# Nanobody substitutions at the interface with a CXXX repeat peptide modification system protein

The target is a CXXX repeat peptide modification system protein from Bacillota, possibly a single domain of it.

Target sequence: MDQKVVWELSEEDSNEIQDLFERKIALENLVKIVDLKDSDIYEKLLKDYGKTIREFEDWWKTKSSEYKWEGSNWWVDFTKNQVLTKV

Starting nanobody, numbered sequentially along the chain: QVQLVESGGGLVQAGGSLRLSCAASGFTDDNYIMRWYRQAPGKEREWVAAIVISIGGTYYADSVKGRFTISRDNAKNTVYLQMNSLKPEDTAVYYCNVLHFTSSGRMYEYWGQGTQVTVSA

In silico complex, binder last:
């Protein structure tokens, strides 16, 4: 399926969303390792995960609204600092 | 195609219980978060609960903690909201919502059509 670039992100914006995505993955991996009965650590990880998801969702909502990107269902190419959509 | 189908709504007396279901289809992985929102007449839609499918974590709004439980059935890709000790202020249309994440960092949001819950005094 064809895709097209709808926005060129600044390095700062690209790093921000990349950090959130990588943090999401890291927290998921840590939660899978932690015993649920180790409640202090588990609760802290889940709290951080929820915050990360909110920040990730807010980033997309803010940027797509502010820049009015074409289409829907966007993603980032982190090697090129570009936002893409499906054509 | 992605589809979300809610069921289990109805009329119940205060203090009673209901179990809502959301059947999700069209997803090929488990990298998504299923959420419940509700909207009472004349009010803004508000978040109620969430379950992270890949890791099993659950989250609740303060107004429902201790009364509502979100859970899932992996065999059917179905999420449940068990609602106990229902109050008239829980009356709303309840919506199933999904955030789906791809390995490339895409985030997609999907909404169901809603199911009515009415709690009489």

All structures and binding effects described here, however plausible, are computed rather than measured.

## The CDR3 tip and the contacts at binder positions 35 and 59

The mutant Y59→N, S104→N is a far poorer predicted binder than the starting design, which serves as the first reference. In that reference, binder Y59 lies against target L46 and G50 and hydrogen-bonds to the L46 backbone, whereas binder S104 only grazes the target. The mutant cannot be placed reliably, so loss of the tyrosine ring is a likely but unproven cause.

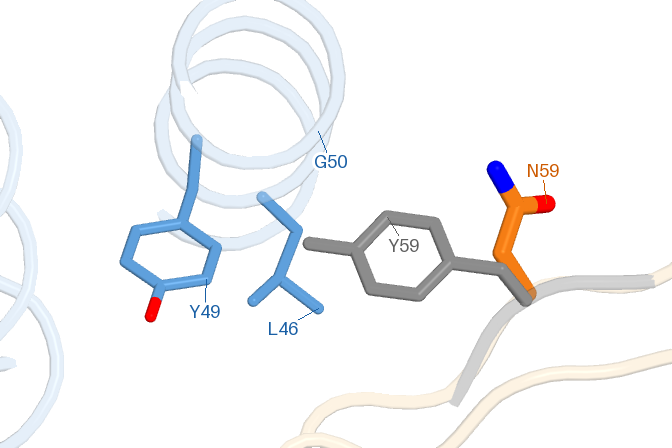
Y59→N overlaid on the reference pose near target L46, Y49 and G50, with the old side chain gray, the new one orange and target residues blue. In every panel, a dashed line is a polar contact in that particular model; the text goes by what most predictions agree on, which may be fewer bonds.

Predicted affinity also falls sharply with R35→Y, S104→M, and no dependable binding mode emerges. Binder R35 forms a salt bridge with target E57, which a neutral tyrosine cannot reproduce. That loss may matter more than the change at the lightly engaged position 104.

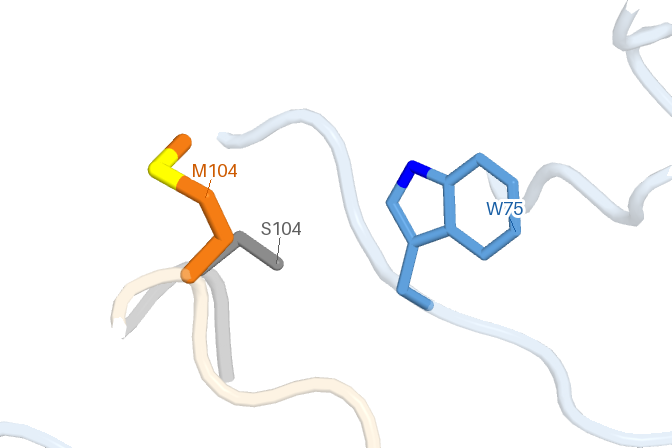
S104→M overlaid on the reference pose beside target W75.

The pair G105→S, R106→G is predicted to strengthen binding. Where binder G105 made only glancing contact, S105 nestles among target F21, F56 and F78, and its backbone hydrogen-bonds to target W60. Binder position 106 gives up its packing against target W75, but binder S104 takes over that contact, and binder E109 gains a salt bridge to target K61. Removing the long arginine may let the loop settle into this aromatic patch. Both substitutions enter the reference.

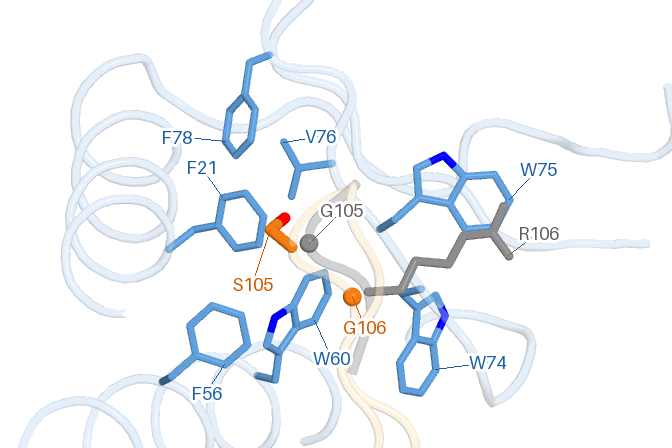
G105→S and R106→G among target F21, F56, W60, W75 and F78.

Adding S103→K, S104→G and M107→Y gives a better predicted binder. Binder K103 reaches target W75, whereas S103 only brushed target F21. Binder G104 no longer leans on W75 but keeps a main-chain hydrogen bond to target V76. Binder Y107 covers target F56, E57 and W60 as the methionine did, and its ring may suit these largely aromatic neighbours better. The individual contributions are unresolved, and all three substitutions are carried forward.

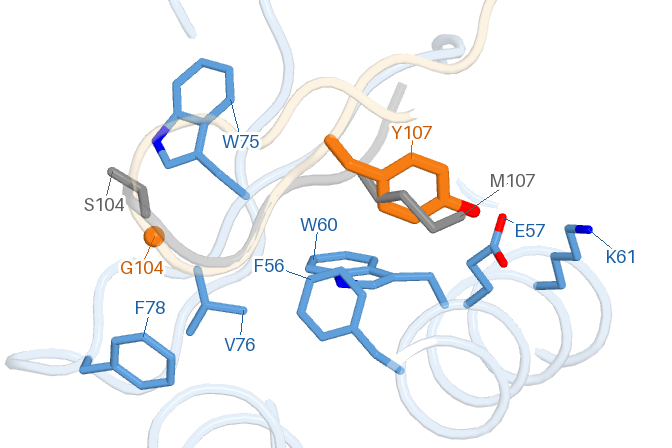
M107→Y and S104→G with target F56, E57, W60, W75 and V76.

## The helical face and the adjoining strand

With I33→W, I55→V, predicted affinity falls, and the reference is kept. Binder W33 meets target Y49 and I53 just as the isoleucine does. The shorter V55 of the binder still touches target V31 and K32 but no longer reaches E28. Elsewhere, the hydrogen bond to the target V76 backbone passes from binder G104 to S105. Reduced coverage at position 55 is one possible explanation.

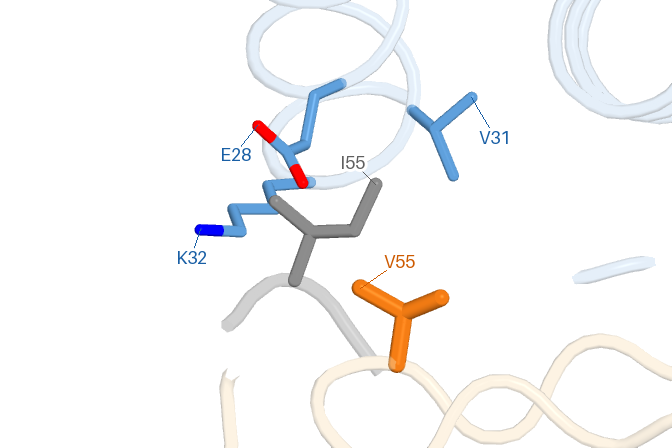
I55→V beside target E28, V31 and K32.

The combination Y59→Q, F101→L, G104→S, Y108→W is predicted to weaken binding greatly. Binder F101 spans target K24, I53 and F56, while leucine retains only I53. Binder Q59 hydrogen-bonds to the target L46 backbone but lacks the packing of tyrosine, and binder position 104 loses its bond to target V76. Binder W108 adds contact with target W75, apparently too little to offset the removal of aromatic rings from the helices.

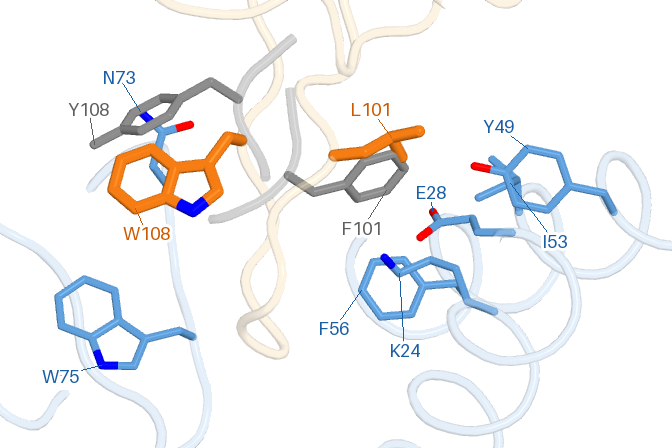
F101→L and Y108→W with target K24, I53, F56, N73 and W75.

A much poorer predicted binder results from I55→G, G57→R, and its position on the target is uncertain. Glycine removes the binder side chain that rests on target E28, V31 and K32. Arginine adds bulk and charge where binder G57 skims target Y42 and L46. Either change could disturb this largely nonpolar patch.

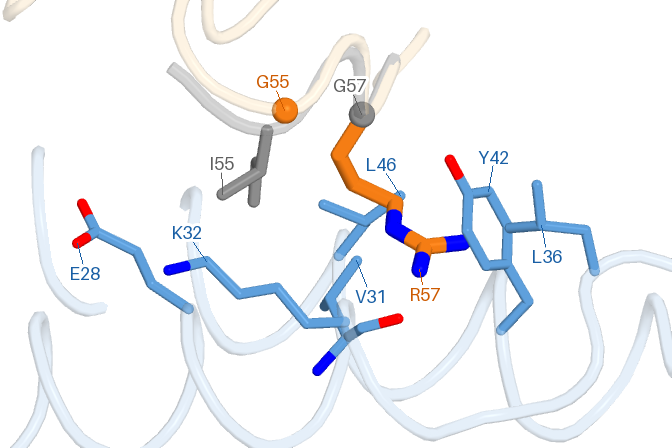
G57→R and I55→G overlaid on the reference pose near target E28, V31, K32, Y42 and L46.

Predicted affinity is essentially unchanged by G57→A, T58→W, G104→P, S105→P. Binder positions 57 and 58 stay at the margin of the interface. Binder P104 lies against target W75 and V76, while P105 keeps target F21 and F78, takes over the main-chain bond to V76 and loses the contacts with F56 and W60. The loop tip seems to tolerate rigid residues, with gains and losses in balance. None of these substitutions is retained.

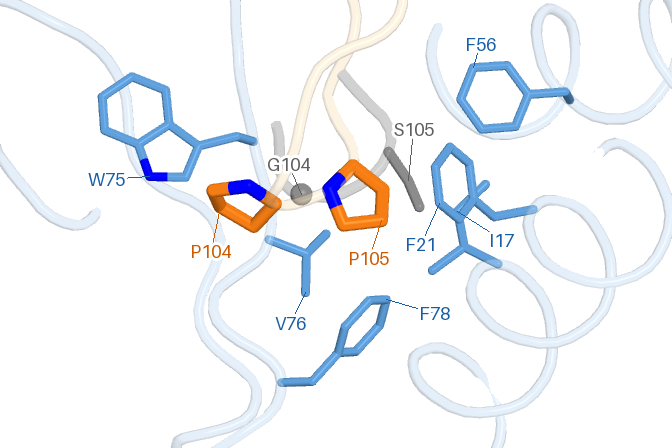
S105→P and G104→P with target F21, F56, W75, V76 and F78.

The mutant N31→Y, V52→Q, S105→Y shows a steep fall in predicted affinity. Binder Y31 hydrogen-bonds to target K24 and E28, where asparagine made little contact, and binder Q52 adds a hydrogen bond to the existing packing on target Y49. Binder Y105 reaches target Q18 but loses F56. Although binder I33 and I55 also shed some packing, the contacts do not readily explain so large an effect.

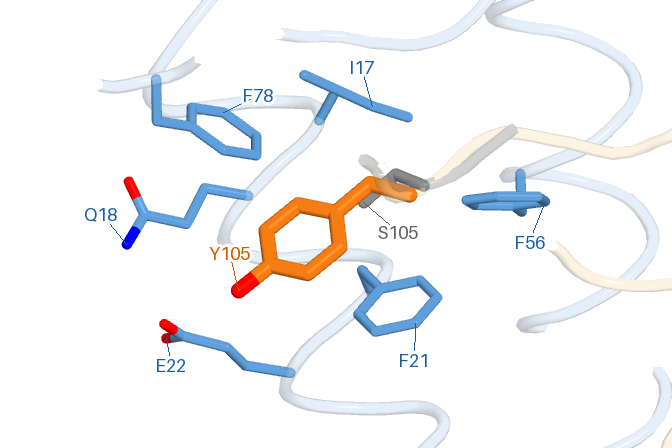
S105→Y among target Q18, F21, F56 and F78.

Together, I33→W, H100→D, T102→P and Y108→T are predicted to strengthen binding. Binder W33 keeps the packing on target Y49 and I53 and now hydrogen-bonds to Y49. Binder Y108 simply rested on target N73, whereas T108 also hydrogen-bonds to it and to the target S72 backbone. Binder Y59 gains bonds to the backbone of target L46 and G50.

Binder D100 and P102 make little or no contact, so any effect is probably on loop shape. W33 also appeared in a poorer predicted binder, alongside V55, and cannot be credited alone. All four substitutions join the reference.

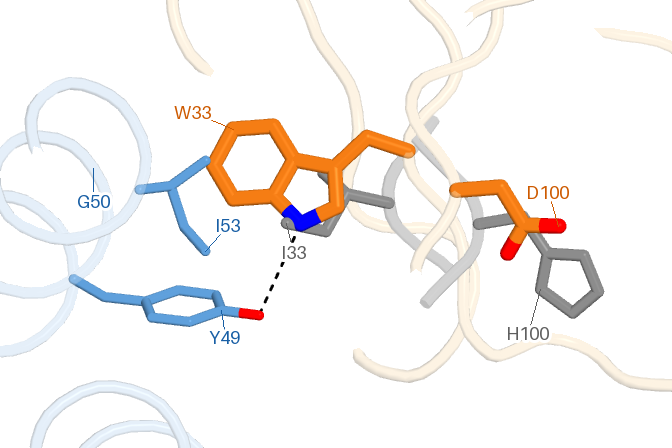
I33→W and H100→D, shown with target Y49, G50 and I53.

## CDR3 and the aromatic patch

The pair W33→L, G106→L makes a far poorer predicted binder, with no well-defined complex. Leucine at binder position 33 cannot hydrogen-bond to target Y49 through its side chain. Binder G106 sits close to target F56, W60, W74 and W75, where there may be no room for a branched residue.

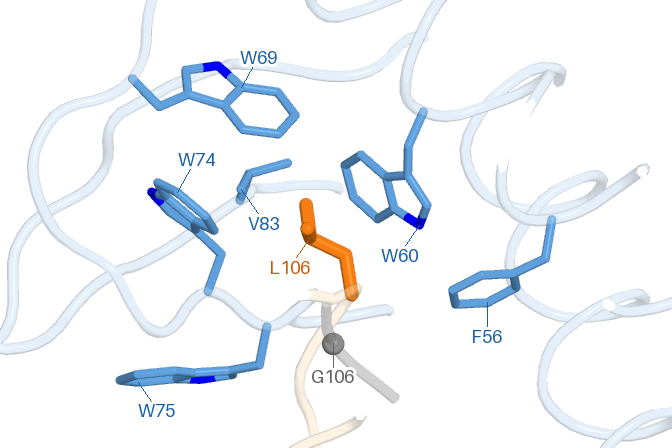
G106→L among target F56, W60, W74 and W75.

Predicted affinity falls steeply with K103→P, G106→A, E109→Q. The nanobody shifts on the target, and none of the new residues holds a stable contact. Binder position 103 leaves target W75, position 109 loses its salt bridge to target K61, and binder Y107 loses its main-chain bond to target W74. Even a methyl group at position 106 may be unwelcome, although the other substitutions could equally be responsible.

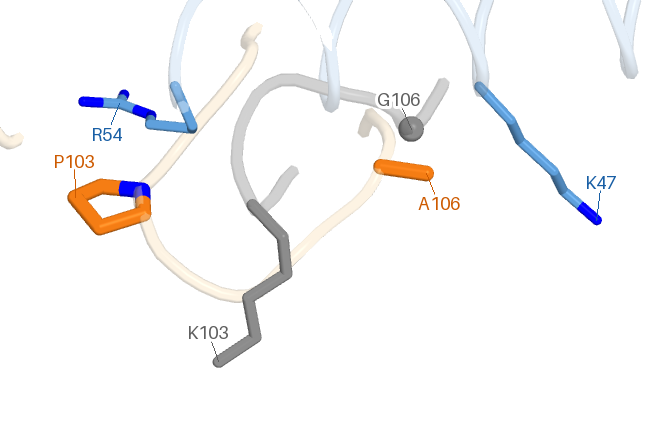
G106→A and K103→P, with the reference binder overlaid on the new pose and target K47 and R54 drawn.

The substitutions F101→D, Y110→H are predicted to weaken binding severely. Binder D101 forms a salt bridge with target K24 but abandons the packing on target I53 and F56, and binder W33 loses its hold on target Y49. Binder Y110 only brushed target N73, and histidine makes no lasting contact. As with the earlier leucine at 101, the result suggests that this site favors a broad nonpolar ring, for which an ion pair is a poor exchange.

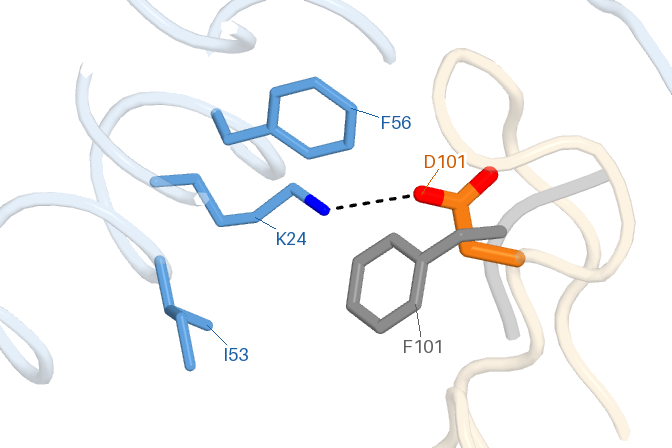
F101→D beside target K24, I53 and F56.

## The CDR2 patch and the flanks of CDR3

The mutant Y59→K, F101→V, Y107→D, Y110→P is a much poorer predicted binder and has no trustworthy placement. It strips binder rings from target L46 and G50, from target I53 and F56, and from target W60 and W74. Binder D107 would also bring a negative charge near target E57. Several of these changes could contribute.

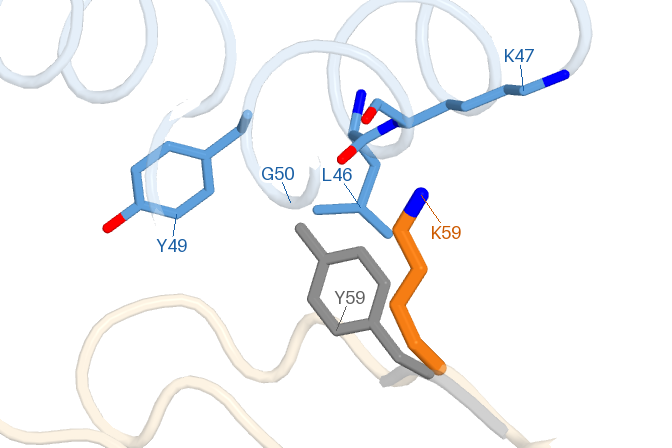
Y59→K overlaid on the reference pose near target L46, K47, Y49 and G50.

A large fall in predicted affinity follows I55→F, G104→F, G106→D, Y110→W. In the reference, binder I55 fits against target V31 and K32, while the other three positions touch only lightly. Every substitution adds volume, and D106 would put a charge among the target's aromatic residues. Crowding is plausible, but the modelled complex is too uncertain to show it.

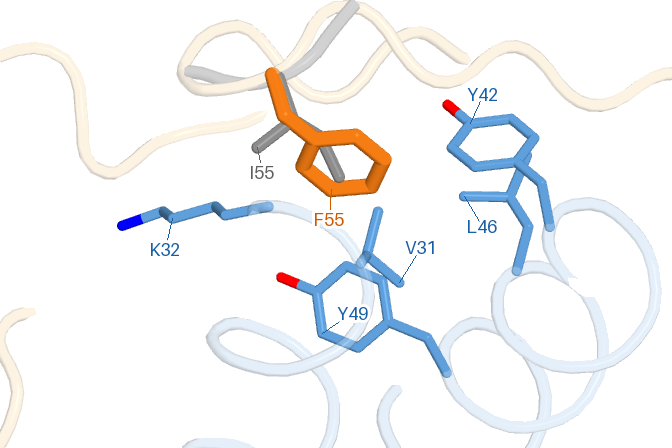
I55→F overlaid on the reference pose near target V31, K32, Y42, L46 and Y49.

Combining Y59→W, L99→F, G106→L and Y110→H is predicted to weaken binding greatly, again without a reliable pose. Tryptophan lacks the hydroxyl with which binder Y59 can engage the target backbone at L46 and G50, and phenylalanine enlarges the binder residue lying against target E57. The recurrence of L106 in a failing prediction fits a tight space there, without isolating it.

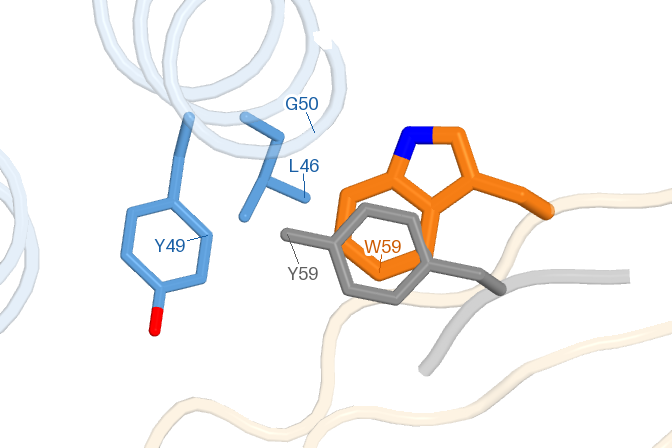
Y59→W beside target L46, Y49 and G50.

With R35→D, F101→L, G104→D, S105→I, the nanobody is a far poorer predicted binder. The salt bridge from binder position 35 to target E57 becomes a pairing of like charges, and binder L101 again keeps only target I53. Binder W33 leaves target Y49 for G50, R54 and E57. Binder I105 preserves contact with target F21 and F78, and binder D104 remains peripheral, so positions 35 and 101 are the likelier causes.

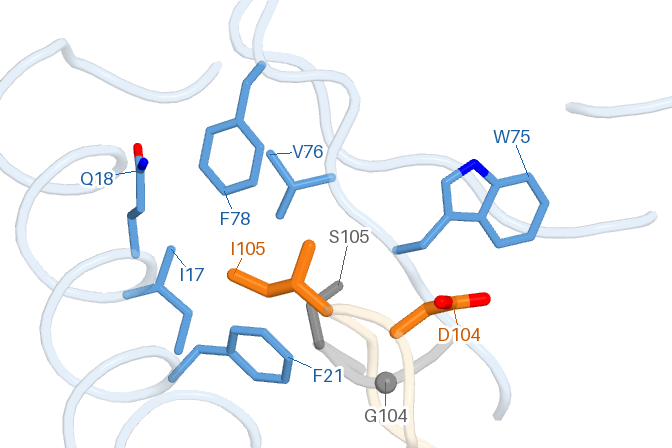
S105→I and G104→D with target F21, W75, V76 and F78.

Predicted affinity falls sharply for Y59→R, S105→Y, T108→D, and the binding mode is unresolved. The substitutions replace the binder ring on target L46 and G50 and the threonine bonded to target S72 and N73. Tyrosine at binder position 105 may also be too large beside target F21 and F78, in keeping with its earlier appearance.

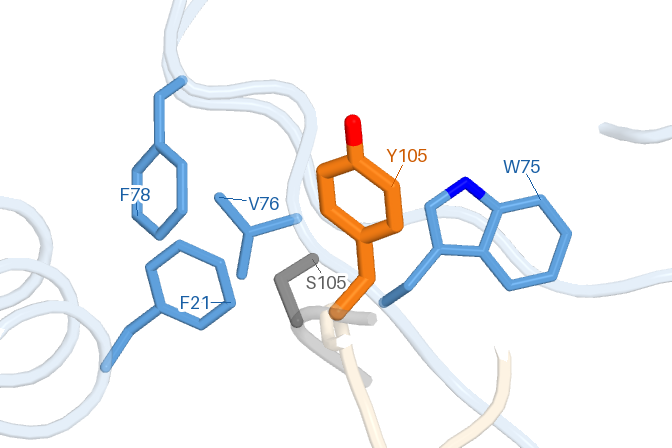
S105→Y with target F21, W75, V76 and F78.

## The interface as a whole

The best design carries I33→W, H100→D, T102→P, S103→K, S104→G, G105→S, R106→G, M107→Y and Y108→T. It is a far better predicted binder than the starting nanobody, and its interface is modelled with confidence.

Final sequence: QVQLVESGGGLVQAGGSLRLSCAASGFTDDNYWMRWYRQAPGKEREWVAAIVISIGGTYYADSVKGRFTISRDNAKNTVYLQMNSLKPEDTAVYYCNVLDFPKGSGYTEYWGQGTQVTVSA

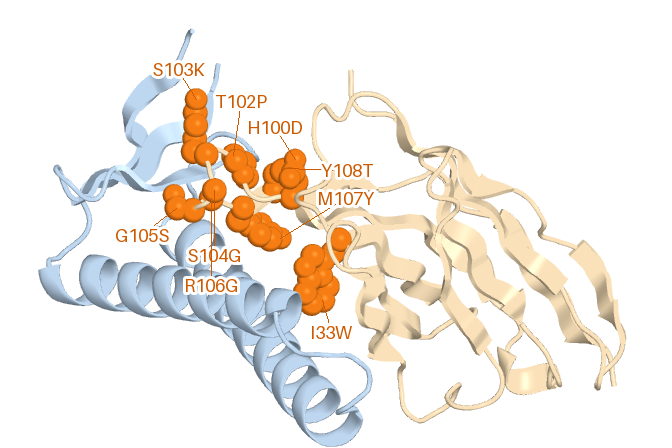
The final complex, with the target pale blue, the binder pale orange and side chains that differ from the start as orange spheres.

Because every mutant combines substitutions, preferences at single positions are inferences. On the target helices, the predictions favor aromatic binder residues: F101 across target K24, I53 and F56, Y59 on target L46 and G50, and Y107 reaching from target E57 and W60 to the strand at W74. Binder W33 suits target Y49 in the final context, with aliphatic V52 and I55 extending the nonpolar surface. Complementary charges are also favored, pairing binder R35 with target E57 and binder E109 with target K61.

Around the CDR3 tip, the predictions favor glycine at binder position 106 and a compact residue such as serine at 105, flanked by binder K103 on target W75 and binder T108 hydrogen-bonded to target S72 and N73. They disfavor replacing the rings at binder positions 59 and 101, shortening 55, removing the positive charge at 35, placing tyrosine at 105 and adding a side chain at 106. New polar contacts that come at the expense of nonpolar packing tend to accompany lower predicted affinity.